User: What is the target, and where does the binder sit?

Advisor: It is the catalytic subunit of molybdopterin synthase from a Verrucomicrobiota bacterium, possibly just one domain of it. The site spans helices, strands and loops, mixing aromatic and nonpolar side chains with many arginines. All structures and binding outcomes here are computed, and none is measured.

User: The target sequence is: MERMANSVCEVLLTEACLEAPARDVDLTAGAVVDFWGAVRGLEDGRQIEGIEYEAHRAMAEHQLGLVAEAAVKKFRLEQVIVYHRIGFVGTGEASLFLRVGAEHRAAGFEASQWIVDELKRRVPIWKRPKFKIDNRPVAEAEHRQMHTGLASRRGRRLQLRR

The starting design, a 91-residue minibinder, is: SLTELLSFIDRLIDAVFEGEDKPDQVQTVADFLVEFGSLEELKAYAEELEEAYELMSSPEEGFDPSKVTDENRKAIEAAIKKVKAKIKELE

How do they meet?

Advisor: The binder's first two helices lie against the target's His56, Met59, His62, Pro124 and Trp126. Acidic residues on the first three helices pair with target arginines.

User: Now for edits to the binder. What about glutamate 35 to aspartate with glutamate 61 to arginine?

Advisor: Predicted affinity is essentially unchanged. Glu35, on helix 2, only grazes the target's His62, and aspartate makes no lasting contact. Loop position 61 has no stable partner with either charge. The starting design stays.

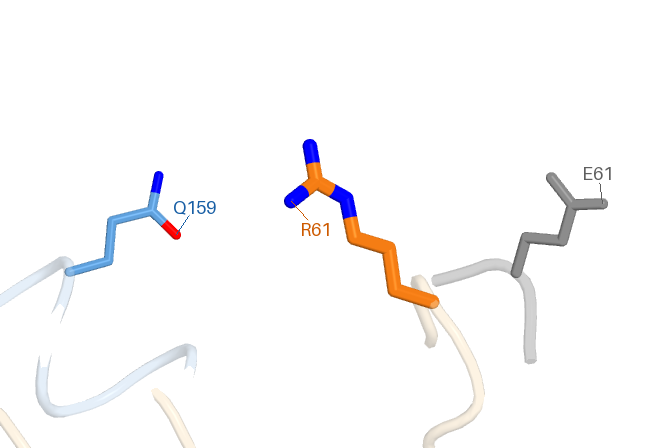
Glutamate 61 to arginine near the target's Gln159, with the old binder overlaid on the new pose; in close-ups, old side chains are gray, new ones orange and target residues blue. Only one of the repeated predictions is pictured each time, with dashes for its possible hydrogen bonds; a bond that most other predictions lack is treated as absent in the text.

User: And aspartate 14 to glycine, on helix 1?

Advisor: This is expected neither to help nor to hurt. The salt bridge to the target's Arg153 disappears and the binder shifts, so that charge pair seems dispensable. The edit is not kept.

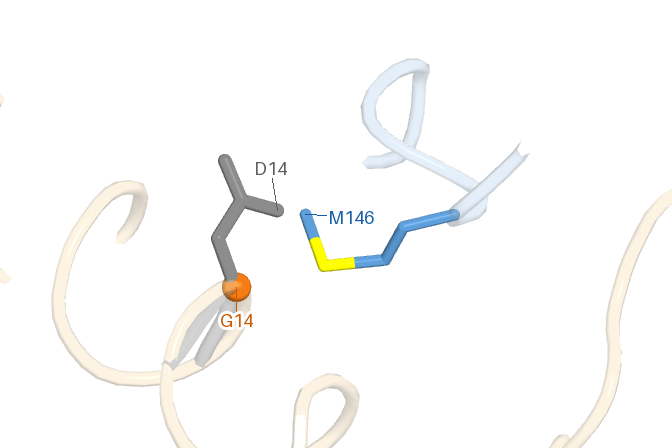
Aspartate 14 to glycine near the target's Met146, with the old binder overlaid on the new pose.

User: What does phenylalanine 32 to glutamine do?

Advisor: It is predicted to impair binding severely, and is dropped. From helix 2, Phe32 nestles against the target's His56, Ala58, Met59 and His62. With glutamine, the binder cannot be placed reliably. A flexible polar amide is probably a poor substitute for a broad ring on that surface.

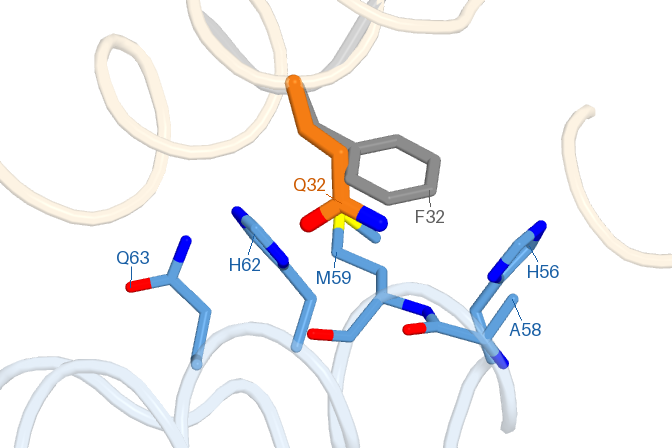
Phenylalanine 32 to glutamine, overlaid on the earlier pose, with the target's His56, Ala58, Met59 and His62.

User: What about glutamate 35 to aspartate alone?

Advisor: Predicted affinity holds level. The faint touch on the target's His62 goes, the pose moves, and the binder's Glu51 loses its salt bridge to the target's Arg157. Neither contact appears essential. The starting design remains the best design so far.

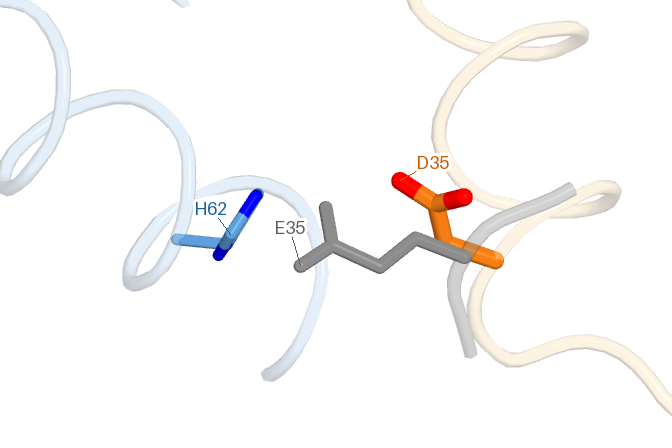
Glutamate 35 to aspartate beside the target's His62.

User: Take glutamate 4 to histidine with isoleucine 13 to aspartate, both on helix 1.

Advisor: Predicted affinity is lower, so both are discarded. Glu4 rests on the target's His56 and hydrogen-bonds to its Arg57 backbone, whereas histidine only brushes His56. Ile13 hardly reaches the target's Arg153, while aspartate pairs with its Arg157. The binder moves, and its Thr28 gains contacts with the target's Arg122 backbone and Pro124. Losing Glu4's hold or removing a nonpolar side chain could be responsible.

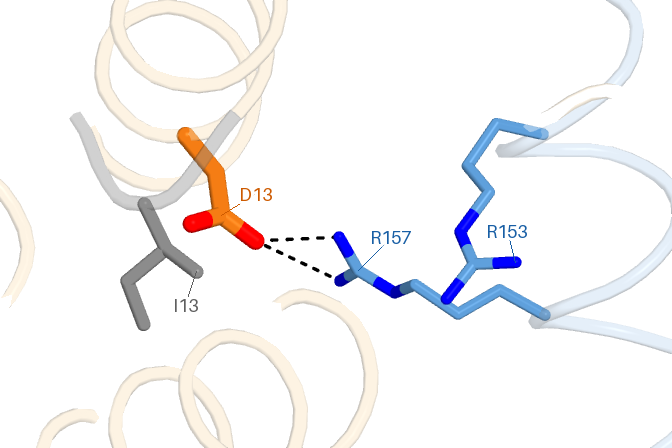
Isoleucine 13 to aspartate with the target's Arg153 and Arg157.

User: How does threonine 28 to valine fare, on helix 2?

Advisor: It is predicted to improve binding, giving a new best design so far. Threonine touches the target's Gln63, and valine reaches its Arg122 too. Swapping a hydroxyl for a methyl keeps the shape and probably suits the nonpolar stems of those side chains. The binder's Leu55 and Phe63 also settle against the target's Arg153, while the bridge from Glu51 to the target's Arg157 is lost.

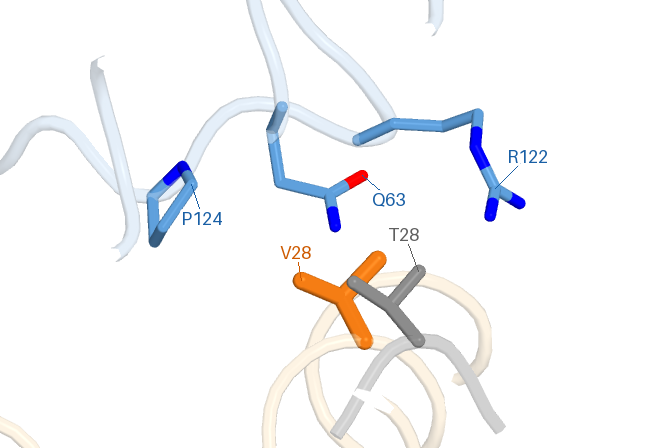
Threonine 28 to valine with the target's Gln63, Arg122 and Pro124.

User: Next is leucine 5 to glutamate, on helix 1.

Advisor: That is expected to hurt, and Leu5 stays. Leucine leans on the target's His56, which glutamate scarcely reaches. As the binder shifts, its Phe8 trades the target's Pro124 for His56, and its Ala15 leaves the target's Trp126. Nonpolar contact here may help seat the helix.

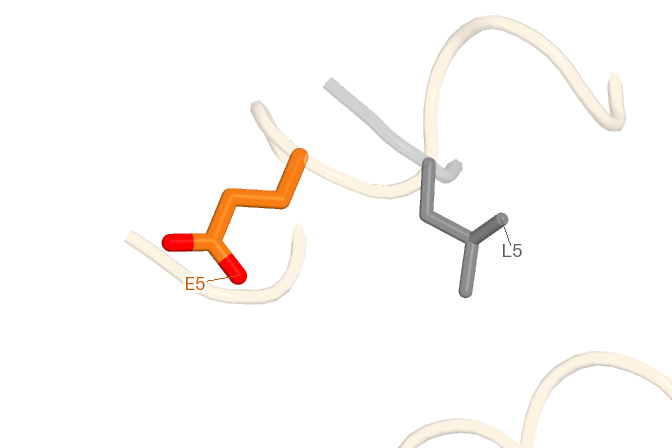
Leucine 5 to glutamate, with the old binder overlaid on the new pose and no target residue near enough to draw.

User: And glutamate 60 to alanine with glutamate 61 to glutamine?

Advisor: Predicted binding is much the same, and neither is adopted. Alanine gives up Glu60's salt bridge to the target's Arg156, and position 61 stays unengaged. These loop charges appear to add little.

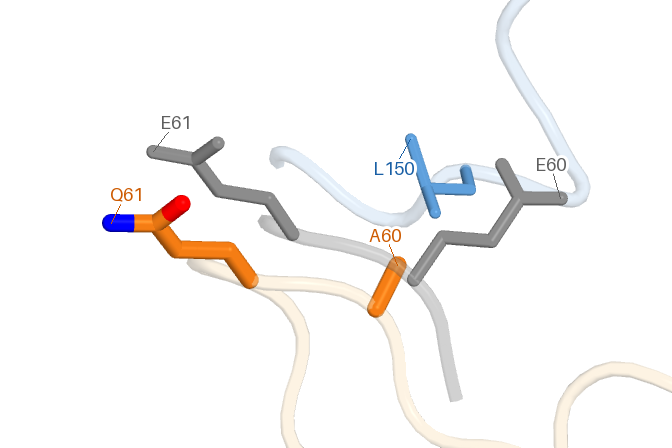
Glutamate 60 to alanine and glutamate 61 to glutamine near the target's Leu150, with the old binder overlaid on the new pose.

User: What about phenylalanine 32 to valine with glutamate 47 to arginine?

Advisor: This variant is far less likely to bind, by the model, and is set aside. Valine touches the target's Met59 and Gln63 but abandons His56, Ala58 and His62. Position 47, on helix 3, has no lasting contact either way. Given the glutamine result, the missing ring is the likelier cause, though the added positive charge may contribute.

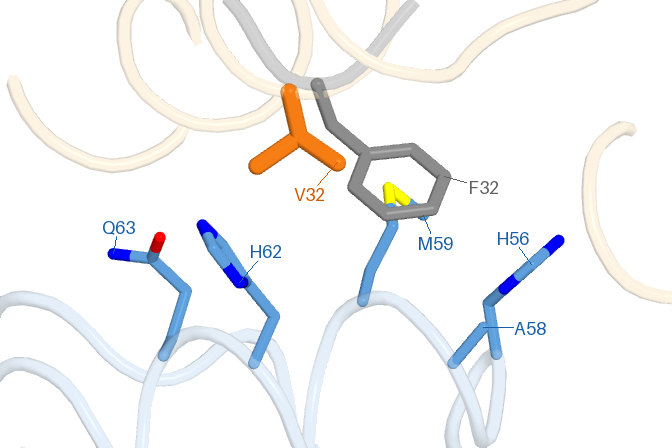
Phenylalanine 32 to valine with the target's His56, Met59, His62 and Gln63.

User: Does glutamate 48 to isoleucine, on helix 3, matter?

Advisor: Predicted affinity hardly moves, so Glu48 stays. It touches the target's Leu150 and pairs with its Arg154, whereas isoleucine simply rests against Arg154. The binder's Glu51 regains its bridge to the target's Arg157, perhaps compensating.

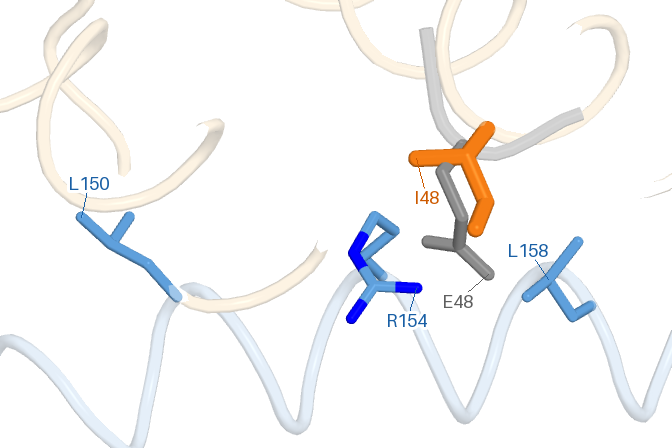
Glutamate 48 to isoleucine with the target's Leu150, Arg154 and Leu158.

User: Consider lysine 22 to arginine with glutamine 25 to phenylalanine.

Advisor: Predicted affinity is higher, and both join Val28 in the best design so far. Loop residue Lys22 has no stable partner at this stage, while arginine hydrogen-bonds to the target's Lys120 backbone. On helix 2, Gln25 touches the target's Arg122 and bonds to its Val123 backbone. Phenylalanine instead covers Val123, Pro124 and Trp126, a nonpolar patch that plausibly suits a ring. Either edit, or both, could supply the gain.

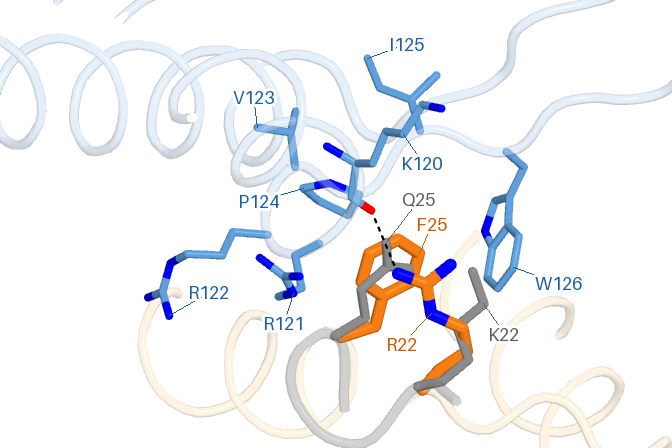
Glutamine 25 to phenylalanine and lysine 22 to arginine with the target's Lys120, Val123, Pro124 and Trp126.

User: Then phenylalanine 25 to glutamate with glutamate 51 to arginine?

Advisor: The pair is predicted to impair binding and is not kept. Glu25 retains only the target's Pro124, the pose changes, and the binder's Arg22 loses its backbone bond. On helix 3, Glu51 skims the target's Arg153, while arginine finds no partner. Uncovering the nonpolar patch probably costs something, but repulsion from target arginines could too.

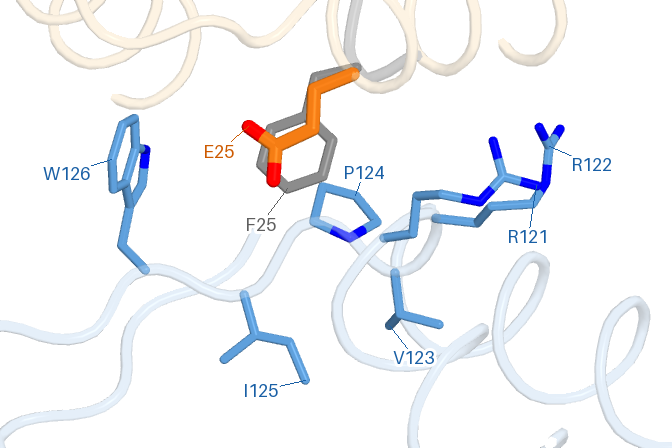
Phenylalanine 25 to glutamate with the target's Val123, Pro124 and Trp126.

User: What of arginine 11 to phenylalanine with glutamate 51 to tryptophan?

Advisor: No clear change in binding is predicted, and neither carries forward. On helix 1, Phe11 keeps Arg11's contact with the target's Trp126, losing both a salt bridge to Glu54 and a likely repulsion from Arg128. Trp51 lies against the target's Arg153 and Arg157. The binder shifts, its Leu12 and Ala15 leaving Trp126, so gains and losses may cancel.

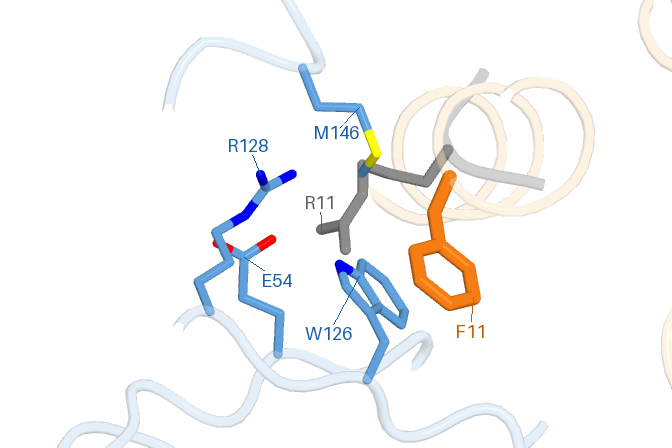
Arginine 11 to phenylalanine with the target's Glu54, Trp126 and Arg128.

User: How about phenylalanine 32 to tyrosine?

Advisor: The variant is about as likely to bind, by the model. Tyrosine preserves the contacts with the target's His56, Ala58, Met59 and His62, supporting the idea that the ring is what counts. The hydroxyl brings no evident benefit, so Phe32 stays.

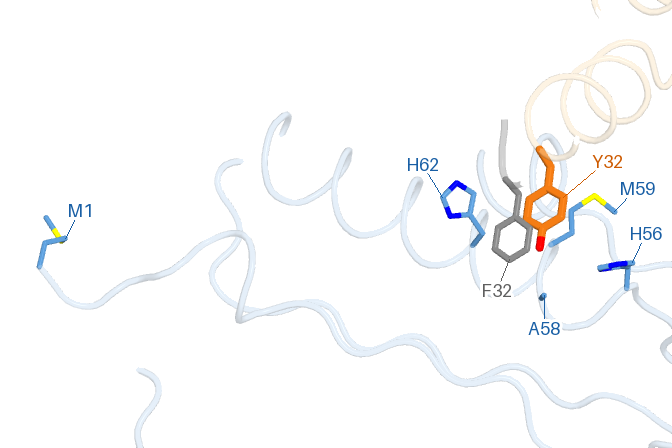
Phenylalanine 32 to tyrosine with the target's His56, Ala58, Met59 and His62.

User: And leucine 55 to tryptophan, on helix 3?

Advisor: Predicted affinity is similar, and leucine is retained. Leu55 has no persistent contact in this design, while tryptophan reaches the target's Arg153. Rings can stack well on arginine, but this contact brings no apparent gain.

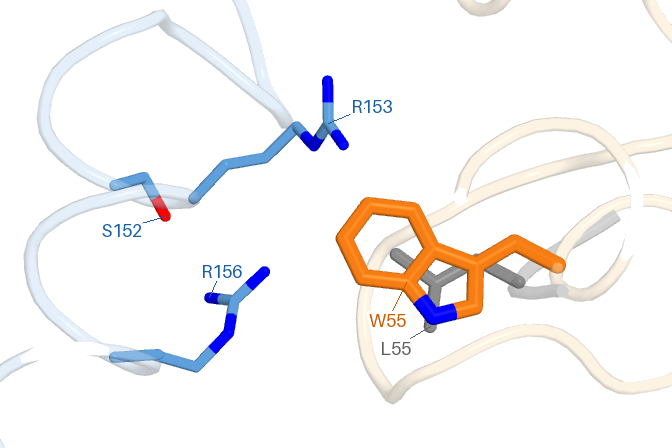
Leucine 55 to tryptophan with the target's Ser152, Arg153 and Arg156.

User: What happens with phenylalanine 8 to glutamine, on helix 1?

Advisor: It is expected to help, and enters the best design so far. Phe8 sits against the target's Met59, Pro124 and Trp126. Glutamine instead lies along the target's Ala55 and His56 and hydrogen-bonds to Trp126. The binder's Arg11 gains a bond to the target's Lys127 backbone, and its Val28 and Glu51 pick up the target's Arg122 and Arg161, respectively. A slimmer, polar side chain may let both helices settle more closely.

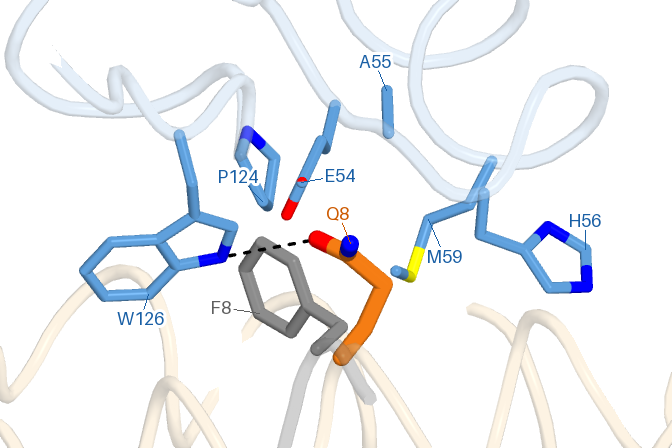
Phenylalanine 8 to glutamine with the target's Ala55, His56, Met59, Pro124 and Trp126.

User: And aspartate 14 to serine?

Advisor: Predicted binding stays about even, so the edit is left out. Asp14 now pairs with the target's Arg154, and serine makes no lasting contact. As with glycine, this position's salt bridge looks expendable.

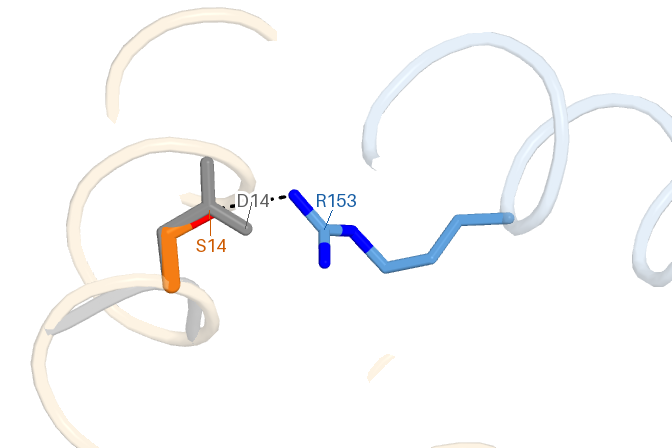
Aspartate 14 to serine near the target's Arg153, with the old binder overlaid on the new pose.

User: Which design comes out best overall?

Advisor: The one from the glutamine 8 step, which also carries Arg22, Phe25 and Val28. Its predicted affinity is far higher than the starting design's, and its interface is modelled with confidence.

Its sequence is: SLTELLSQIDRLIDAVFEGEDRPDFVQVVADFLVEFGSLEELKAYAEELEEAYELMSSPEEGFDPSKVTDENRKAIEAAIKKVKAKIKELE

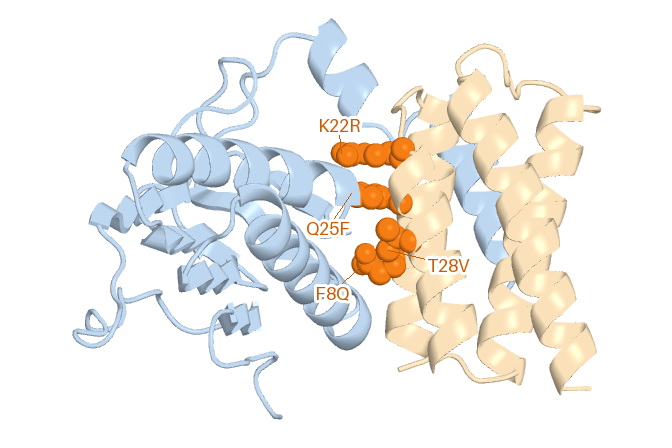
The final complex, with the target pale blue, the binder pale orange and side chains that differ from the start as orange spheres.

User: So what does this target want from a binder?

Advisor: The predictions favor an aromatic ring at binder position 32, phenylalanine or tyrosine, against the target's His56, Ala58, Met59 and His62. They favor a small nonpolar valine at 28, by the target's Gln63 and Arg122. Phe25 on the target's Val123, Pro124 and Trp126 is favored together with Arg22 bonding to the target's backbone, though their contributions are not separated.

On helix 1, they prefer leucine at 5 against the target's His56, and glutamine at 8 hydrogen-bonding to its Trp126, so more nonpolar bulk is not always preferable.

Above all, avoid losing the ring at 32. Glutamate at 5 is also disfavored, as are His4 with Asp13 and Glu25 with Arg51. Although the target is rich in arginine, individual salt bridges from binder positions 14, 48 and 60 appear optional, and larger rings on helix 3 bring no predicted gain.